Mutating an antibody Fv against PduB

The target is the circularly permuted BMC domain of PduB, a bacterial microcompartment shell protein from Limosilactobacillus reuteri.

Target sequence: FVGASEIGDTIGMVIPRVDQQLLDKLHVTKQYKTLGILSDRTGAGPQIMAMDEGIKATNMECIDVEWPRDTKGGGGHGCLIIIGGDDPADARQAIRVALDNLHRTFGDVYNA

Starting antibody Fv, numbered sequentially along each chain: VH: QVQLVQSGAEVKKPGASVKVSCKASGYTSTDKIIHWVRQAPGQGLEWMGWINLSYGKTNYAQKVQGRVTMTADTSTSTAYMDLRSLRSDDTAVYYCARLISSEGLTVWGQGTTVTVSS VL: DIVMTQTPLSLSVTPGQPASISCKSSQSLLDIFGDDQLYWYLQKPGQPPQLLIYEASNRASGVPDRFSGSGSGTDFTLKISRVEAEDVGIYYCMQTLKAPFTFGQGTKVEIK

The two are predicted to dock like this:
């Protein structure tokens, strides 16, 4: 059995007009007006592939990938992916593309 | 301010190819996606596809798949649309554009008229 | 492909009178962020299209307040409260939810 892990919730977030202090804490030297964030607990590999498709379909750039430090690898351990750009529409599109990719890859596992 | 300036009008015969250019000026390092849209005389707008200038990734409308190649020159911030095996129904004004904005800041080129006639 | 259907295809309006244009999509344009991915453009004679309304209801910068957009999901309306001579042209709706991006057939607005 799955060992008490939840089938993950995929969460996409957009922060328009992001505060410069937040960018400074992320150690970003380039000024972005908007952040996009994809969080998922089910699999970092597929999540990274999905966001790569989203980045390449938009004006967004990857800022960071945060990996859980205590995971042993394997299925069910995702990451936090942070992207940057200027127009919130680009951020939303990148996340929509990524979520559609994850749905194609896993189908209804994200809906269970 | 981003501006999109397109190459001049073209007259072609059926079976030929055309290559339209679209130079972005005022372009920031985050301005990567150029869409192509065409409009036949007296007709509506038809989306043809997009290209990412940084990665060369493309997405083509099915109607033109196999006949279109979109390319980019990142050193000059110029997108190109090459349409092959031209037919009379490819006669249209071809636009390059930035189509997506949640702040109302879309940009269109001035258009390039392509006429395909015997 | 998402099909966009405009009605009417032609509209002759006495100056100062209201005009209303309908746009219907074959699928909901409401995205996961709660935004309808629907744009309205005006193409004046001899010009490229210019943006009027983004995300169904937001006026683009510089667009007079006599233009308003409404609707959600599959049914959208552009209204001109008092048509002026400069409003002559062809109006298009466009969806940006999923590629291929698609336009309505256009509505020609003339002054009578």
């Amino acid at each position: 059995f799955v060992g008490a892990s939840e089938i993950g919730d995929t969460i996409g977030m957009v922060i328009p007009r992001v505060d410069q202090q937040l960018l400074d804490k992320l150690h970003v030297t380039k000024q972005y007006k908007t952040l996009g964030i994809l969080s998922d607990r089910t699999g970092a590999g597929p999540q990274i592939m999905a966001m790569d498709e989203g980045i390449k379909a938009t004006n967004m750039e990857c800022i960071d990938v945060e990996w859980p430090r205590d995971t042993k690898g394997g299925g069910g351990h995702g990451c936090l992916i942070i992207i940057g750009g200027d127009d919130p529409a680009d951020a939303r599109q990148a996340i929509r593309v990524a979520l559609d990719n994850l749905h194609r890859t896993f189908g209804d596992v994200y809906n269970a | 301010q981003v501006q999109l300036v397109q190459s001049g009008a073209e007259v072609k015969k059926p079976g030929a190819s055309v290559k339209v250019s679209c130079k972005a000026s005022g372009y920031t390092s985050t301005d990567k996606i150029i869409h192509w849209v065409r409009q036949a005389p007296g007709q509506g707008l038809e989306w043809m596809g997009w290209i990412n200038l940084s990665y060369g990734k493309t997405n083509y409308a099915q109607k033109v798949q196999g006949r279109v190649t979109m390319t980019a020159d990142t050193s000059t911030s110029t997108a190109y649309m090459d349409l092959r095996s031209l037919r009379s129904d490819d006669t249209a004004v071809y636009y390059c554009a930035r189509l997506i904005s949640s702040e109302g800041l879309t940009v269109w080129g001035q258009g390039t008229t392509v006429t395909v006639s015997s | 492909d998402i099909v966009m259907t405009q009605t009417p295809l032609s509209l002759s309006v006495t100056p100062g009178q209201p005009a209303s244009i309908s746009c219907k999509s074959s699928q909901s344009l409401l995205d996961i962020f709660g935004d309808d991915q629907l744009y309205w453009y005006l193409q004046k004679p001899g010009q490229p299209p210019q943006l009027l309304i983004y995300e169904a209801s937001n006026r683009a910068s510089g667009v007079p307040d006599r233009f308003s957009g409404s609707g959600s999901g599959t049914d959208f309306t552009l209204k001109i409260s008092r048509v002026e001579a400069e409003d002559v042209g062809i109006y298009y709706c466009m969806q940006t939810l999923k590629a291929p991006f698609t336009f309505g057939q256009g509505t020609k607005v003339e002054i009578k």

Every structure and binding outcome here is a computed prediction, not a laboratory measurement.

Would the H:K32R/H:E103Y variant bind more weakly than the starting sequence, or more strongly? Far more weakly, by prediction. (H: and L: mark the antibody's heavy and light chains; unprefixed residues are the target's.) H:Lys32 forms a salt bridge with Glu61 and hydrogen bonds with Asn59 and the Met60 backbone, while H:Glu103 rests on Pro88, near the like charge of Asp87. The variant cannot be placed reliably on the target, so neither mutation can be singled out. The start remains the parent sequence, meaning the best design so far.

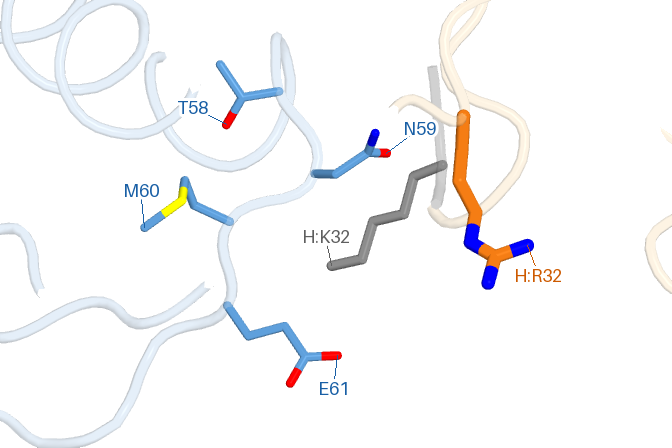
H:K32R is shown with the old side chain in gray, the new one in orange, and target residues Thr58, Asn59, Met60 and Glu61 in blue. Dashes in these pictures mark polar contacts in a single prediction; only those that persist from model to model count as bonds in the text.

Would H:K57A be preferred over the parent sequence for engaging the target? No, neither is predicted to bind better. H:Lys57, in CDR-H2, lies against Lys56 on a target helix, which alanine hardly reaches. H:Lys32 also loses its Glu61 contacts in this model. The long side chain at H:57 seems dispensable, but the mutation is not kept.

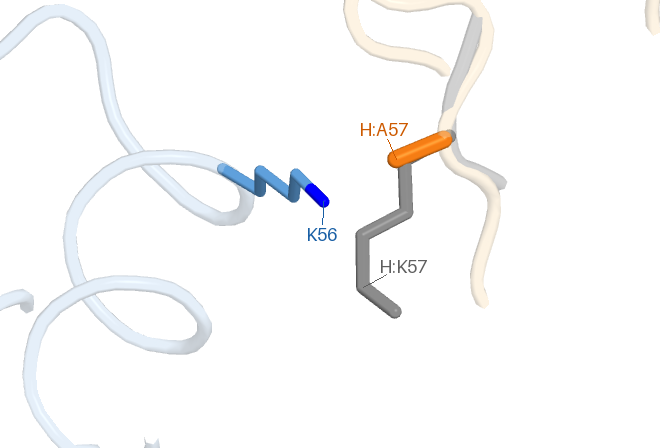
H:K57A is shown beside target Lys56.

What is the expected effect of H:K57A/L:Q37E on binding? A slight enhancement. L:Gln37, in CDR-L1, lies against Arg96. Glutamate keeps that contact and adds salt bridges to Arg92 and Arg96, a helical turn apart, while L:Asp31 also pairs with Arg92. Since H:K57A alone makes little difference, the gain probably comes from placing an acid beside these arginines. Both mutations enter the parent sequence.

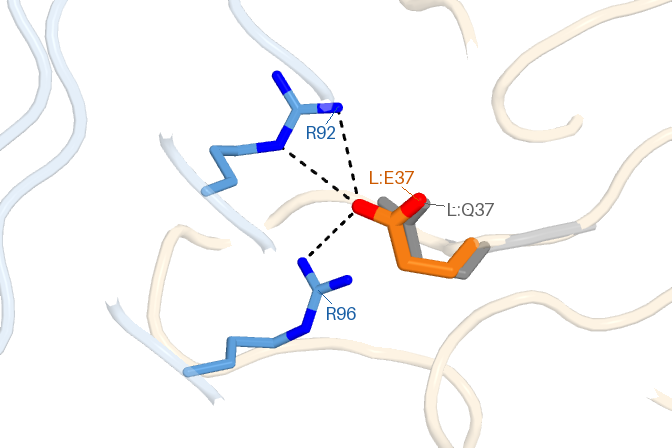
L:Q37E is shown with target Arg92 and Arg96.

Does L:K98R show enhanced affinity over the parent sequence? No, predicted affinity is comparable. L:Lys98, in CDR-L3, only grazes Asp100, and arginine finds no lasting partner. Exchanging positive side chains at the rim of the site apparently matters little, and the lysine stays.

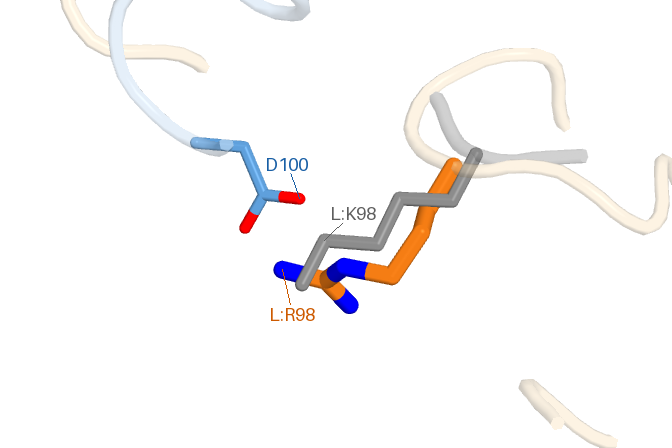
L:K98R is shown near target Asp100.

Would H:K32R/H:E103Y bind more weakly or more strongly, now that the parent sequence carries H:K57A/L:Q37E? Far more weakly, the prediction says again. No dependable binding arrangement emerges to replace the hold of H:Lys32 on Asn59, Met60 and Glu61, or of H:Glu103 on Pro88. The added light-chain salt bridges evidently cannot compensate, and the pair is dropped.

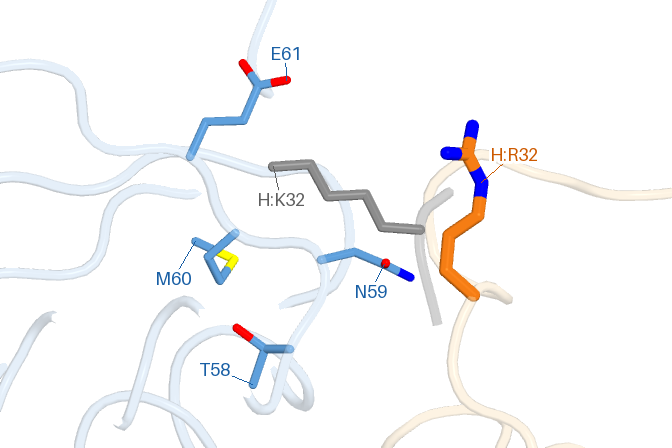
H:K32R is shown against the target stretch from Thr58 to Glu61.

Would H:E103N/L:T96W be preferred over the parent sequence? Yes, it is predicted to bind slightly better. In CDR-H3, H:Asn103 gives up the Pro88 contact but removes a negative charge beside Asp87. In CDR-L3, L:Trp96 keeps threonine's backbone hydrogen bond to Arg96 and adds one to Gln93. Less repulsion, a better seated loop or both could explain the gain. Both mutations are carried forward.

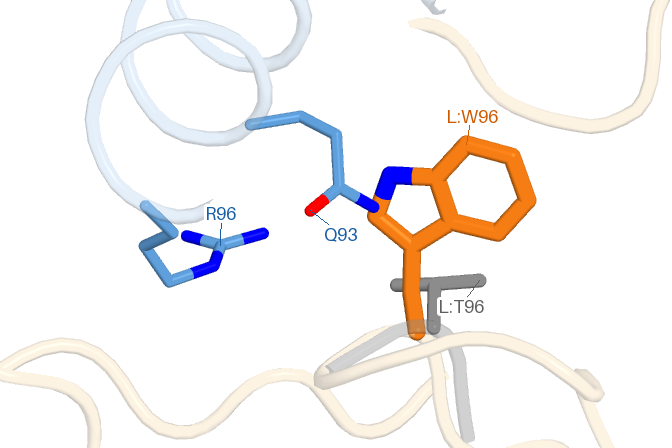
L:T96W is shown with target Gln93 and Arg96.

How is H:K32R/L:W96T expected to affect binding? It is expected to diminish it. H:Arg32 still bonds to Asn59 and the Met60 backbone but lacks lysine's salt bridge with Glu61. L:Thr96 merely brushes Gln93 and Arg96, losing the backbone hydrogen bonds. Either loss could matter, and the parent sequence stands.

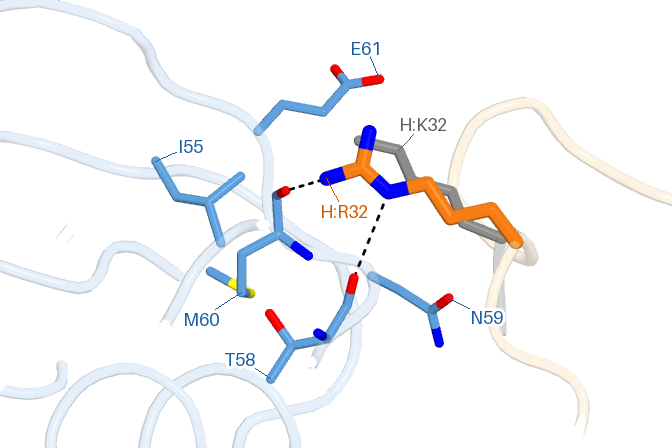
H:K32R is shown among target Ile55, Thr58, Asn59, Met60 and Glu61.

Does H:S29D/L:E55Y improve on the affinity of the parent sequence? No, the two are computed to be comparable. In CDR-H1, H:Asp29 turns a glancing contact with Lys30 into a salt bridge. In CDR-L2, L:Tyr55 lies against Arg92 but forfeits glutamate's salt bridge to it. A gain and a loss may cancel here, and neither mutation is kept.

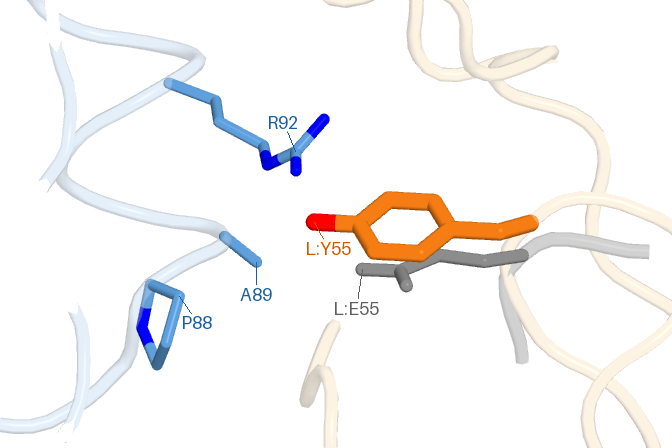
L:E55Y is shown with target Pro88, Ala89 and Arg92.

Would H:K32Q/L:W96T weaken binding or strengthen it? It is predicted to weaken it greatly, and the model finds no convincing placement. Neutral glutamine cannot reproduce the salt bridge from H:Lys32 to Glu61, and threonine may unsettle the backbone bonds of L:Trp96 to Gln93 and Arg96. Without reliable contacts these remain inferences. The variant is set aside.

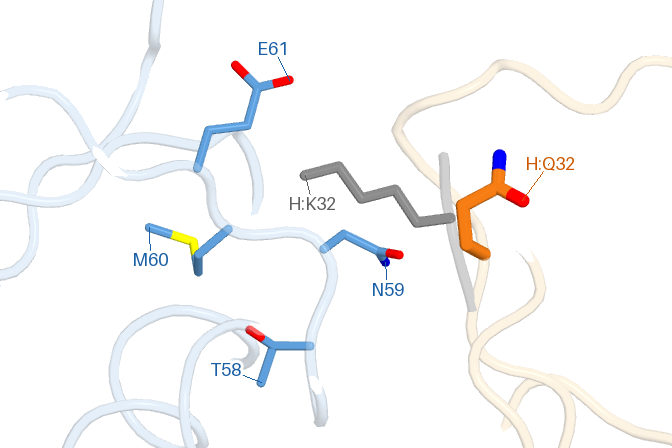
H:K32Q is shown with target Thr58, Asn59, Met60 and Glu61.

Would L:D35V be preferred over the parent sequence? Yes, its modelled binding is better. L:Asp35, in CDR-L1, both touches Arg92 and forms a salt bridge with it, whereas valine keeps only the packing, so the contacts alone do not explain the gain. Arg92 already pairs with L:Asp31, L:Glu37 and L:Glu55. Perhaps another acid crowds these like charges, while a small nonpolar group costs less to bury. L:Val35 joins the parent sequence.

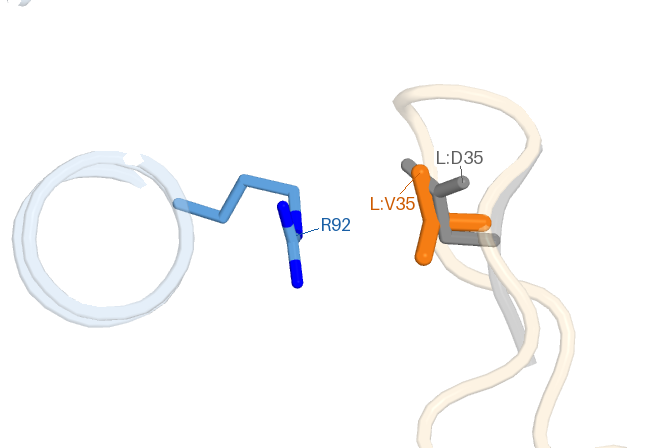
L:D35V is shown beside target Arg92.

What should H:S54Y/L:W96T do to binding? Little or no change is expected. Neither serine nor tyrosine at H:54, in CDR-H2, holds a stable target contact. L:Thr96 retains the backbone bond to Arg96 but not to Gln93. New contacts from H:Ile100 to Ala89 and from H:Ser102 to Arg92 may offset that loss. The parent sequence is unchanged.

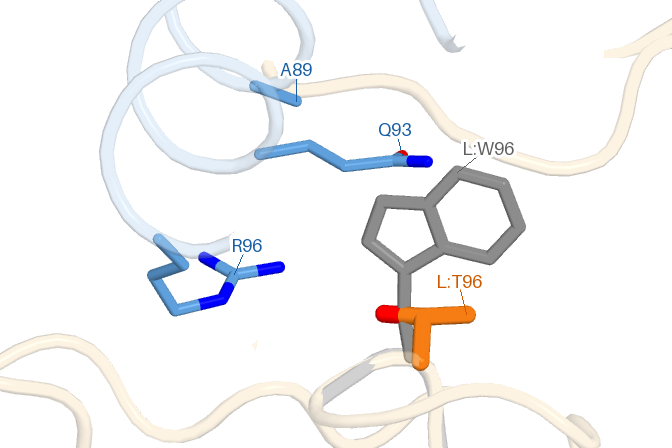
L:W96T is shown with target Ala89, Gln93 and Arg96.

Does L:I32Q/L:W96T show enhanced affinity? No, predicted affinity is diminished. L:Ile32, in CDR-L1, makes a nonpolar contact with Ala4 in the target's N-terminal loop, and glutamine shifts to Gly3. Meanwhile L:Thr96 loses the backbone bonds to Gln93 and Arg96. The cost cannot be divided between the mutations, and neither is retained.

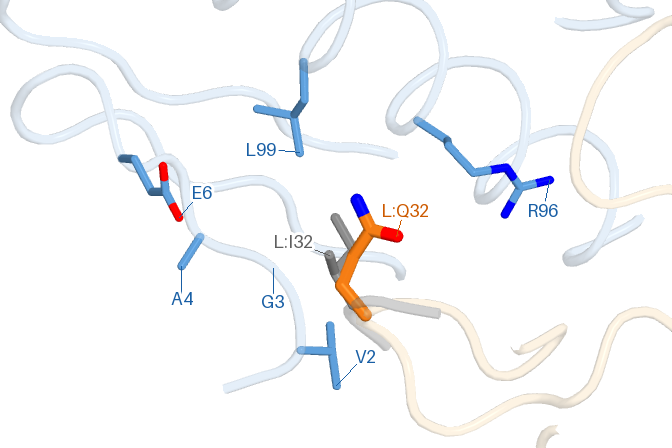
L:I32Q is shown with target Val2, Gly3, Ala4, Glu6, Arg96 and Leu99.

Would H:T30R/L:W96T bind more weakly than the parent sequence, or more strongly? Probably neither, as the predictions are roughly equal. In CDR-H1, H:Arg30 replaces threonine's hydrogen bond to Asp86 with a salt bridge and also reaches Tyr32 and the Gln31 backbone. Against that, L:Thr96 lacks the bond to Gln93, and H:Ser101 lets go of Asp87. These changes may balance, and the parent sequence stays.

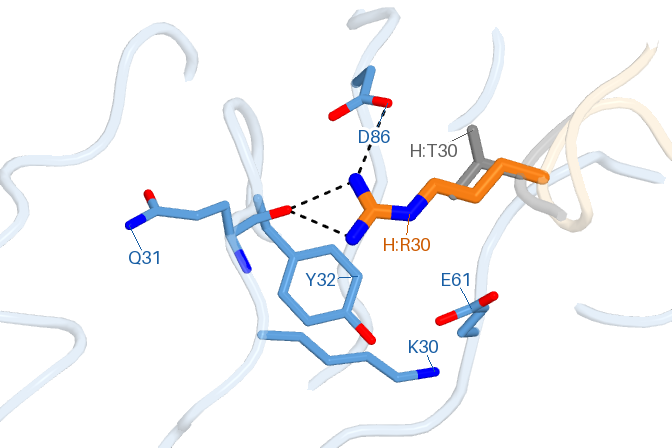
H:T30R is shown among target Lys30, Gln31, Tyr32, Glu61 and Asp86.

Would H:K32R alone be preferred for engaging the target? No, predicted binding is about the same, so lysine stays. Here arginine preserves the bonds to Asn59 and Met60 along with the Glu61 salt bridge. This suggests that H:E103Y and L:W96T, alone or in combination with the arginine, account for the earlier losses involving H:K32R, although the parent sequence has since changed.

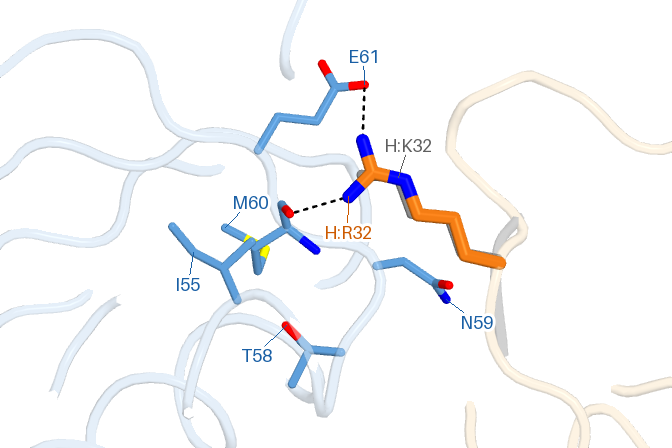
H:K32R is shown with target Ile55 and the stretch from Thr58 to Glu61.

What is the expected effect of H:W50Y/L:E37W? A large loss of binding, with no trustworthy structure for the complex. H:Trp50, in CDR-H2, covers Lys56 and Ala57, and tyrosine offers a smaller ring. Tryptophan at L:37 puts neutral bulk where glutamate pairs with Arg92 and Arg96. Either could be responsible, and both are discarded.

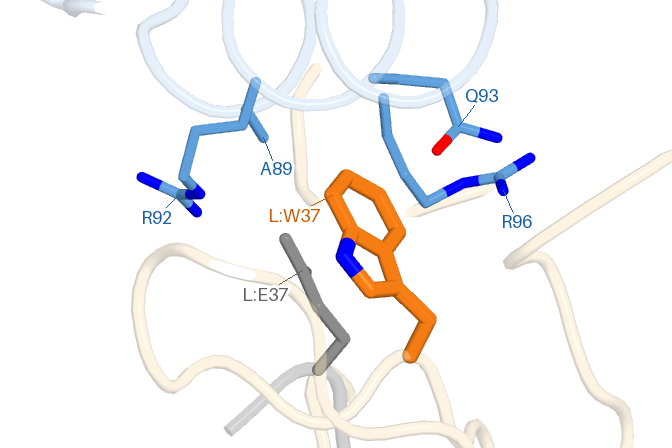
L:E37W is shown with target Ala89, Arg92, Gln93 and Arg96.

Does H:S101H/L:W96N raise affinity above that of the parent sequence? No, modelled affinity is comparable. In CDR-H3, H:His101 bonds to Asp87 through its backbone, where serine uses its side chain. L:Asn96 keeps the backbone bond to Arg96 and loses that to Gln93. New contacts, such as H:Ile100 against Asp87, may compensate. Neither mutation is adopted.

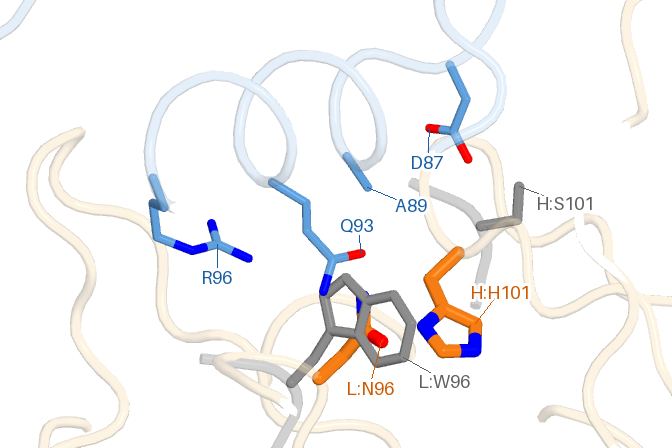
L:W96N and H:S101H are shown with target Asp87, Ala89, Gln93 and Arg96.

Would L:L97Y make binding weaker or stronger? Probably neither, according to the prediction. At this CDR-L3 position, leucine and tyrosine both lie against Arg96 and bond to it through the backbone. The ring appears to add little, so leucine remains.

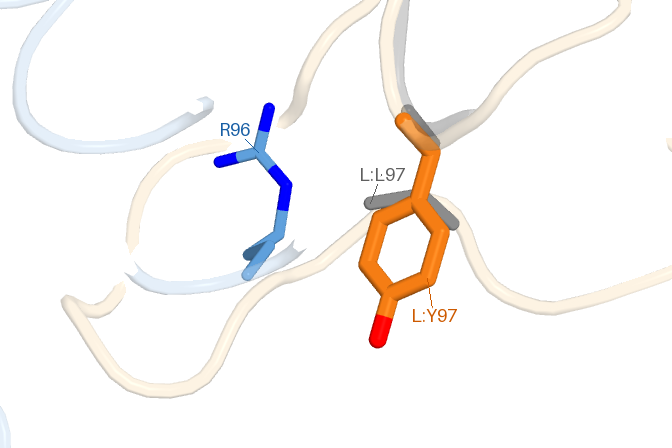
L:L97Y is shown beside target Arg96.

Would L:W96T alone be preferred over the parent sequence? No, the parent sequence is predicted to bind better and is kept. Threonine retains the backbone bond to Arg96 but loses that to Gln93, and neighboring L:Leu97 loses its own bond to Arg96. Tryptophan may help by positioning the loop's backbone, though the comparable variants lacking it suggest that other changes can make up for its absence.

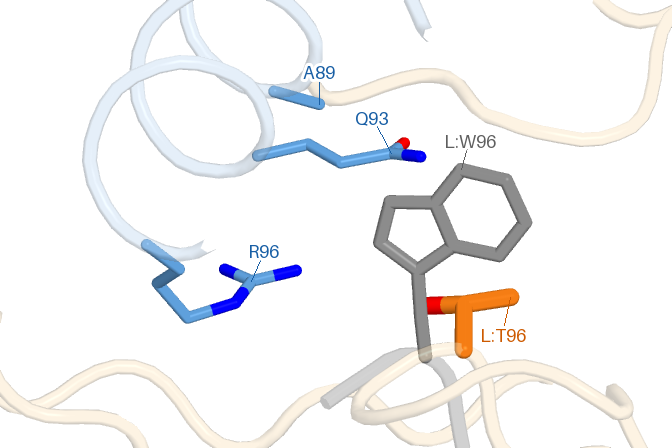
L:W96T is shown next to target Ala89, Gln93 and Arg96.

The best design overall carries H:K57A/H:E103N/L:D35V/L:Q37E/L:T96W. It is predicted to bind far better than the start, with moderate confidence in the modelled interface.

Its sequence is: VH: QVQLVQSGAEVKKPGASVKVSCKASGYTSTDKIIHWVRQAPGQGLEWMGWINLSYGATNYAQKVQGRVTMTADTSTSTAYMDLRSLRSDDTAVYYCARLISSNGLTVWGQGTTVTVSS VL: DIVMTQTPLSLSVTPGQPASISCKSSQSLLDIFGVDELYWYLQKPGQPPQLLIYEASNRASGVPDRFSGSGSGTDFTLKISRVEAEDVGIYYCMQWLKAPFTFGQGTKVEIK

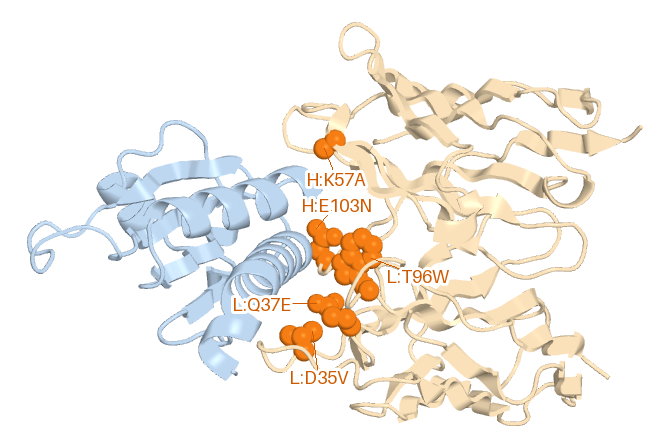
The whole final complex is shown with the target in pale blue, the binder in pale orange, and side chains that differ from the start as orange spheres.

On the light chain, the predictions favor acids at L:31, L:37 and L:55 facing Arg92 and Arg96, but nonpolar valine over another acid at L:35. They also favor tryptophan at L:96, where the backbone bonds to Gln93 and Arg96. Leucine and tyrosine serve equally at L:97. The aromatic L:Phe33, never varied, rests against Gly12, Met13, Val14, Arg92 and Ile95.

On the heavy chain, the favored design has a positive side chain at H:32, lysine or comparably arginine, reaching Glu61. H:Ile33, H:Trp50, H:Asn52 and H:Tyr55 line the target from Ile55 to Asn59. Small hydroxyl side chains at H:30, H:101 and H:102 bond to Asp86 and Asp87, with neutral asparagine nearby at H:103.

The predictions argue against L:W96T, alone or paired with H:K32R or L:I32Q, and most strongly against H:K32R/H:E103Y, H:K32Q/L:W96T and H:W50Y/L:E37W. They favor keeping charged partners for Glu61, Arg92 and Arg96, without assuming that every extra salt bridge will help.